Client: The target is a STAS/SEC14 domain-containing protein from Sphingomonadaceae.

Target sequence: MIELKIDEPTGIIKAVGTGRWSIADVDAFFDKLEPIVANFRASGRPIRFLSDVTGADIQSPEVEARINAHSLQLHQPGDRSAVVVKNILHKAHARDAAVSPQAALFCSYSAAQTWLLAHDYKISA

Starting minibinder: SRERIIAEAAPGSEFEKYQRLRRLLERVPAEDLLPIFREFVRRYPPDDDDAVDDLMIYIERRRAQ

This is the structural model for those sequences.
């Protein structure tokens, strides 16, 4: 199961993924995500995505490849994506499988959120 | 103080900053760790996501004790 919401105070688009997913689950998730991202871009809002998959299994190679295909198509320069994984072994797997290769990987949810917010810092004074 | 710790960790490369911050936080009370860390990352956002992750894992361990 994959849930999606917008954290309005921070502007972070948040996902929570649990268990094992089908291709249909992944496609349905990205079908929901795409118009949200399009709206943010049309409004000039930065894309900051936080995906909590600490409750998810390692997905099949086919599902991983489908996620990568969607992510690569959706990603643009300046977007920031953070994925929170269960442990160091899942972190190593995600790197080796190149799942969402443009995403930063974390075992700590708080680290991921801190990293996303820090990169929204405006240098203009 | 918070500013003192941040100032002591600030010199050097990204790697040196975060290694120094980790050492300095060892003497900081658990309740003060997160504010210092968040401010440091805001001022000196690292390219290396592992730097942030490793340090936050340390902080979470300290707060759980």
């Amino acid at each position: 199961m994959i849930e999606l919401k917008i954290d309005e105070p921070t502007g972070i688009i948040k996902a929570v993924g649990t268990g094992r997913w089908s291709i249909a689950d992944v496609d349905a998730f990205f079908d929901k995500l795409e118009p949200i991202v399009a709206n943010f871009r049309a409004s000039g809002r930065p894309i900051r995505f936080l995906s909590d998959v600490t409750g998810a299994d390692i997905q099949s190679p086919e599902v991983e490849a489908r996620i990568n295909a969607h992510s690569l198509q959706l990603h643009q320069p300046g977007d920031r994506s953070a994925v929170v994984v269960k442990n160091i072994l899942h972190k190593a797997h995600a790197r080796d499988a190149a799942v969402s290769p443009q995403a930063a990987l974390f075992c700590s949810y708080s680290a991921a959120q801190t990293w996303l917010l820090a990169h929204d810092y405006k240098i203009s004074a | 103080s918070r500013e003192r710790i941040i100032a002591e960790a600030a010199p050097g490369s990204e790697f040196e900053k975060y290694q120094r911050l980790r050492r300095l936080l060892e003497r900081v009370p658990a309740e003060d760790l997160l504010p210092i860390f968040r401010e440091f990352v805001r001022r000196y956002p690292p390219d290396d996501d592992d730097a942030v992750d490793d340090l936050m894992i340390y902080i979470e361990r300290r707060r759980a004790q």

Consultant: All structures and outcomes here are computed, not measured.

Client: Is R to L at binder position 42 harmful or helpful to the complex?

Consultant: Neither; the prediction is roughly neutral, so the starting design remains the incumbent. R42 rests against target Y121, but the leucine candidate has no reliable pose to compare.

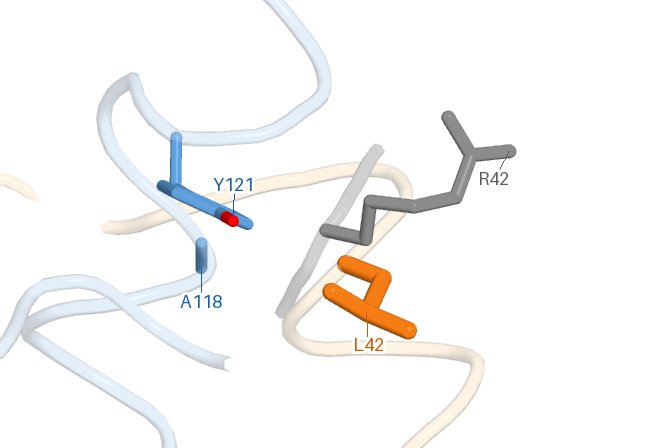
R to L at position 42 near target A118 and Y121, with the old side chain gray, the new orange and the target's residues blue. Throughout, dashed lines are the polar contacts of just the one model drawn; the text goes by what most predictions agree on, which may be fewer bonds.

Client: If built, would a candidate with D to Y at position 53 beat the incumbent?

Consultant: Probably not; it is predicted to fall short. D53 forms a salt bridge with target K91, packs against F106 and C107, and hydrogen-bonds to the backbone of C107 and S108. Tyrosine yields no dependable pose, perhaps because a bulky neutral ring cannot reproduce that arrangement.

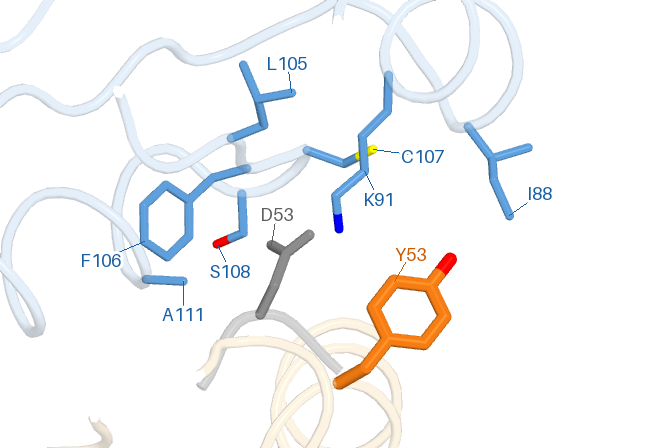
D to Y at position 53, overlaid on the incumbent's pose, near target K91, F106 and C107.

Client: Should I expect D to E at position 53 to boost binding?

Consultant: No, expect a decline. Glutamate keeps the charge but adds a carbon. This candidate's placement is uncertain, though the result suggests charge alone is insufficient.

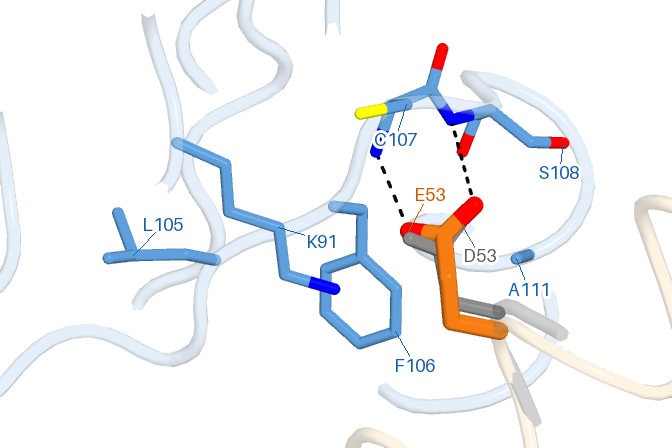
D to E at position 53, beside target K91, C107 and S108.

Client: Say whether D to P at position 53 raises binding.

Consultant: It doesn't; it lowers predicted binding. No trustworthy pose emerges, but proline removes the carboxylate and may distort the binder's fourth helix.

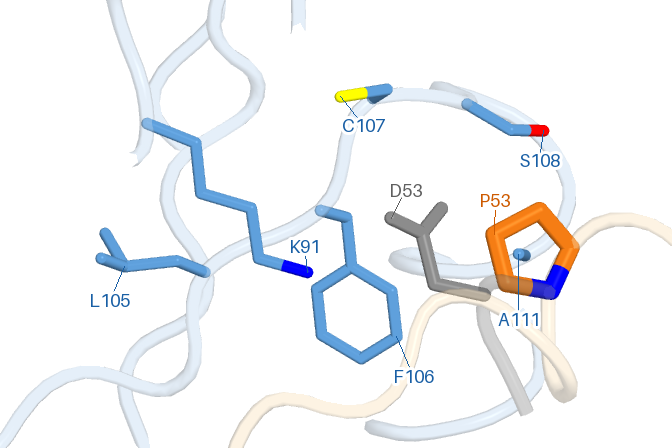
D to P at position 53, beside target K91, C107 and S108.

Client: With D to A at position 49, does the binder become less sticky?

Consultant: No, it is predicted to become far stickier, and this candidate is the new incumbent. In the fourth helix, D49 pairs with target R95, hydrogen-bonds to the L105 backbone and touches A104 and F106. Alanine gives up the polar links and nestles against target F106 and W115. That aromatic surface seems to prefer a small nonpolar group to a charge, which is costly to strip of water.

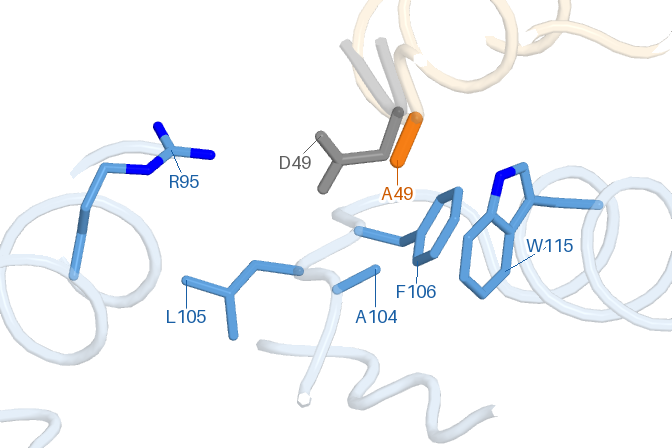
D to A at position 49, with target R95, F106 and W115.

Client: Is A to I at position 49 harmful or helpful?

Consultant: Harmful, by prediction. Isoleucine keeps target F106 and W115 and reaches A104. However, binder V52 trades target W115 for F106, and binder P45 leaves target A118, so the extra bulk may shift neighboring contacts.

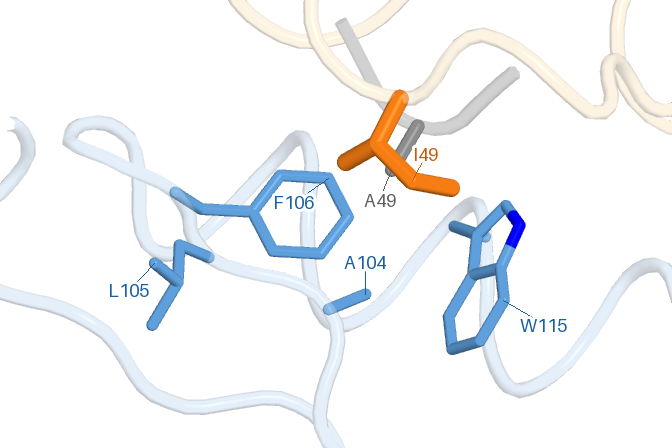
A to I at position 49, with target A104, F106 and W115.

Client: Would F to E at position 15, together with I to T at position 57, beat the incumbent?

Consultant: Most likely, yes; predicted binding improves, and both mutations carry forward. Position 15, in the second helix, has no lasting target contact either way. I57 grazes target C107 and S108, while threonine grazes only S108. These contacts don't explain the gain, and neither mutation can be credited alone.

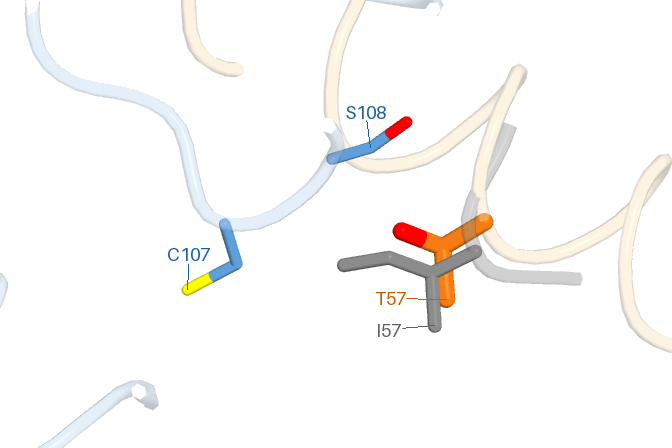
I to T at position 57, near target C107 and S108.

Client: Should I expect a boost from P to Q at position 46 plus D to E at position 50?

Consultant: No, expect a steep decline. The binder's loop backbone at 46 keeps its hydrogen bond to target W115 but loses the one to H119. E50 preserves the salt bridges to target K91 and R95, while binder D53 stops packing against target C107. A looser loop or the longer acid could be responsible.

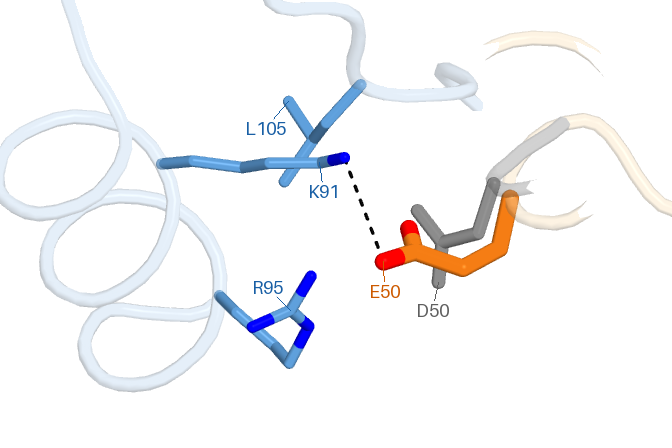
D to E at position 50, with target K91 and R95.

Client: Say whether M to N at position 56 raises binding.

Consultant: It doesn't; predicted binding drops sharply. M56, in the fourth helix, lies across target S108, S110 and A111. Asparagine keeps A111 and hydrogen-bonds to S108 but loses S110, plausibly for lack of reach. Binder E60 also loses its bond to target S108, and binder D53 its packing against target C107.

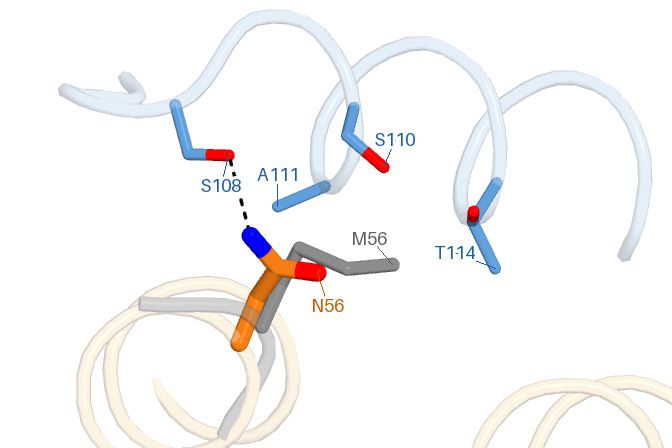
M to N at position 56, with target S108, S110 and A111.

Client: With R to Q at position 42 and A to I at position 49, is the binder less sticky?

Consultant: Yes, far less sticky in the prediction. Q42 meets target A118, whereas the incumbent's R42 has no stable partner, and I49 adds target A104. But binder P46 loses its backbone bonds to target W115 and H119, and binder V52 leaves target A111. Those losses may outweigh the additions.

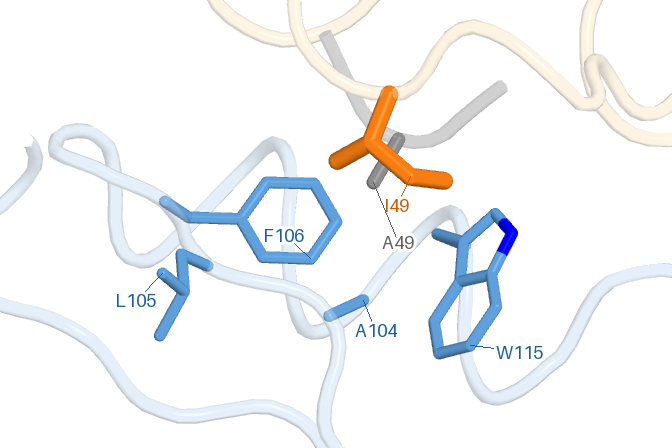
A to I at position 49, beside target A104, F106 and W115.

Client: Is D to E at position 32 harmful or helpful?

Consultant: Helpful, as modelled, making this candidate the incumbent. Neither acid, in the third helix, holds a target contact. Elsewhere, binder D47 gains hydrogen bonds to target W115 and H119, binder V52 gains target T114, and binder P46 loses its bond to W115. The effect is presumably indirect.

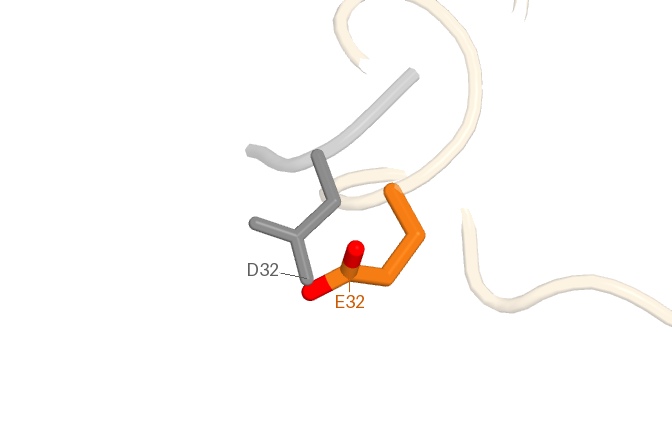
D to E at position 32, with no target residue close enough to draw.

Client: If built, would D to Q at position 53 beat the incumbent?

Consultant: Probably not; it is predicted to fall far short. The pose is unresolved, but glutamine is longer and neutral, so it cannot keep aspartate's salt bridge to target K91.

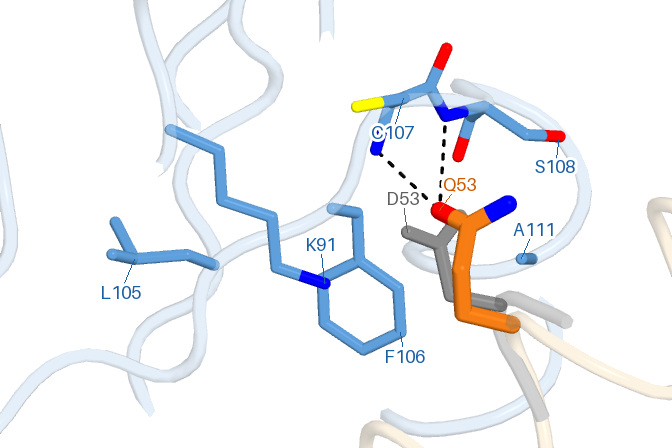
D to Q at position 53, with target K91, C107 and S108.

Client: Should I expect R to M at position 43 plus D to F at position 53 to boost binding?

Consultant: No, expect a large decline. R43 has no regular target partner, and this candidate cannot be placed reliably. Losing D53's polar bonds is the likelier cause, though the mutations aren't separated.

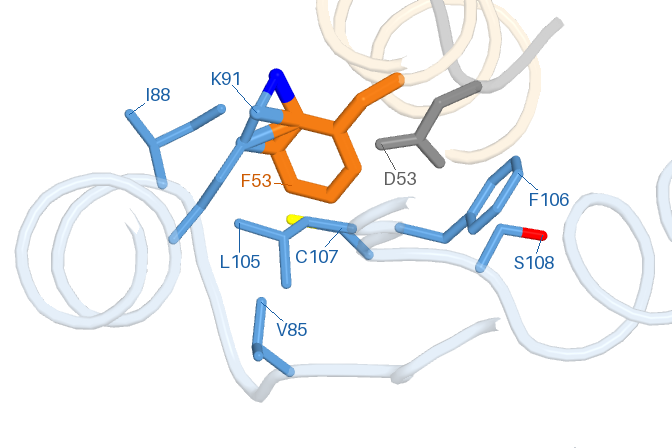
D to F at position 53, near target K91, F106 and C107.

Client: Say whether A to S at position 49 with D to E at position 53 raises binding.

Consultant: It doesn't; computed binding falls greatly. Both residues keep their predecessors' contacts. Binder R42 gains target Y121 and binder P46 bonds to target W115, but binder F37, D47 and M56 lose links to target T114, H119 and S108, respectively. The longer acid may displace the binder, or serine may suit the aromatic patch poorly.

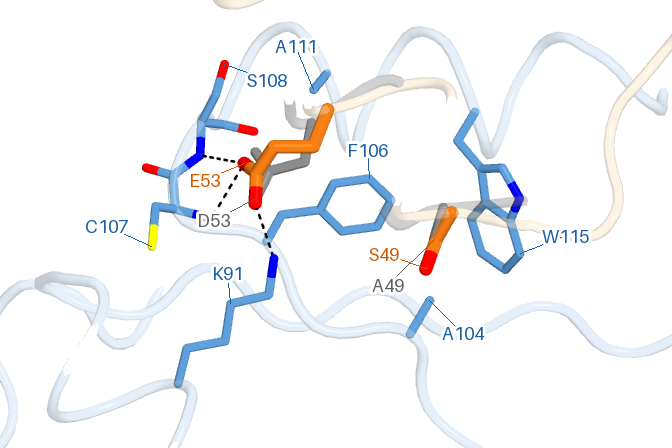
A to S at position 49 and D to E at position 53, with target K91, F106 and W115.

Client: Does M to I at position 56 make the binder less sticky?

Consultant: Yes, much less, according to the prediction. Isoleucine keeps target S110 and A111 but misses S108. Binder D53 gains target A111, while binder V52 loses target W115. Being nonpolar seems insufficient when the chain is shorter and branched.

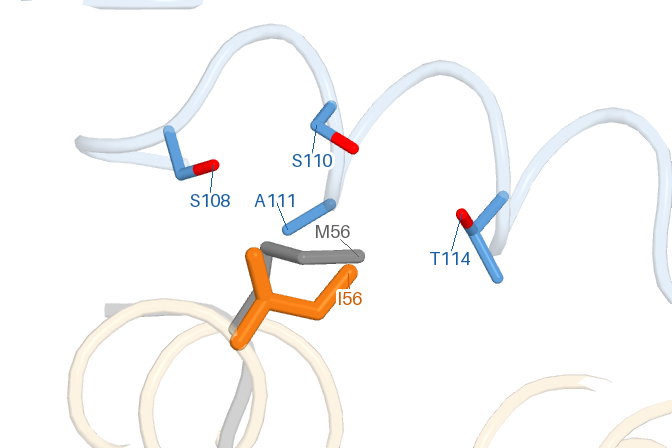
M to I at position 56, with target S108, S110 and A111.

Client: Is R to K at position 43 plus A to Y at position 49 harmful or helpful?

Consultant: Very harmful to predicted binding. Position 43 still has no persistent contact. Tyrosine adds target A104 and L105, but the binder's P45, P46 and D47 lose links to target A118, H119 and R80, respectively. The large ring may push that loop away.

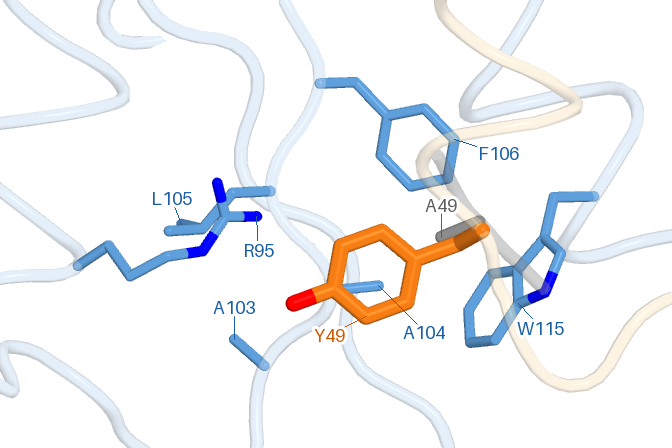
A to Y at position 49, with target A104, L105, F106 and W115.

Client: Would a candidate with M to Q at position 56 beat the incumbent?

Consultant: Probably not; it is expected to fall short. Glutamine touches target S108, S110 and A111 just as methionine does, so the contacts don't explain it. Partly burying a polar amide may be the cost.

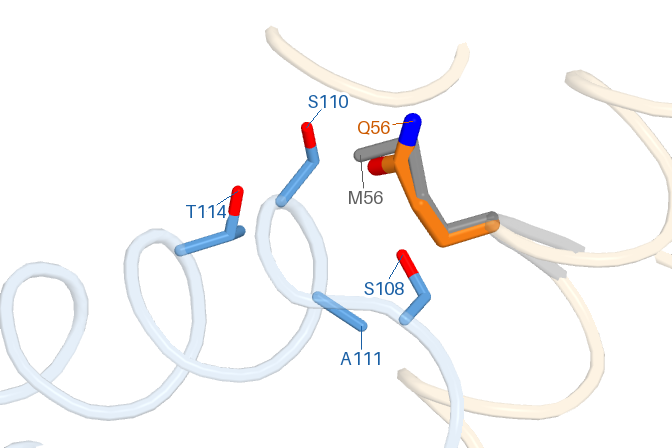
M to Q at position 56, with target S108, S110 and A111.

Client: Should I expect a boost from A to I at position 49 with E to N at position 60?

Consultant: No, expect a severe decline. E60 hydrogen-bonds to target S108, which the shorter asparagine only brushes. I49 again adds target A104, while binder P46 loses its bond to target H119 and binder D47 its links to target R80 and W115. Either mutation may contribute.

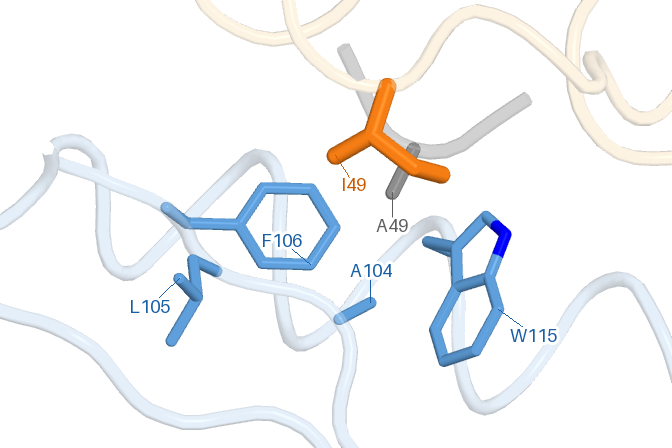
A to I at position 49, near target A104, F106 and W115.

Client: Which design is best overall?

Consultant: The incumbent, predicted to bind far better than the start. It carries F to E at position 15, D to E at 32, D to A at 49 and I to T at 57.

Final sequence: SRERIIAEAAPGSEEEKYQRLRRLLERVPAEELLPIFREFVRRYPPDDADAVDDLMTYIERRRAQ

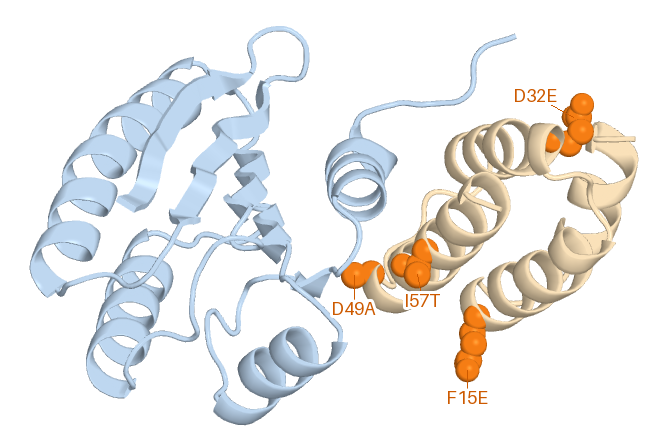
The final complex, with the target pale blue, the binder pale orange and side chains that differ from the start as orange spheres.

Client: What does this target want from a binder?

Consultant: The predictions favor a fourth helix with small, nonpolar A49 against target F106 and W115, short, acidic D53 engaging target K91 and the C107 and S108 backbone, and flexible, nonpolar M56 across target S108, S110 and A111.

The supporting positions are less well explored. Binder D50 pairs with target K91 and R95, binder E60 bonds to target S108, and the binder's nonpolar F37, V41 and V52 cover target T114. The binder loop from P45 to D47 meets target R80, W115, A118 and H119.

The predictions argue against replacing D53, putting polar or branched residues at 56, or adding bulk at 49, where extra local contacts repeatedly come with losses in that loop.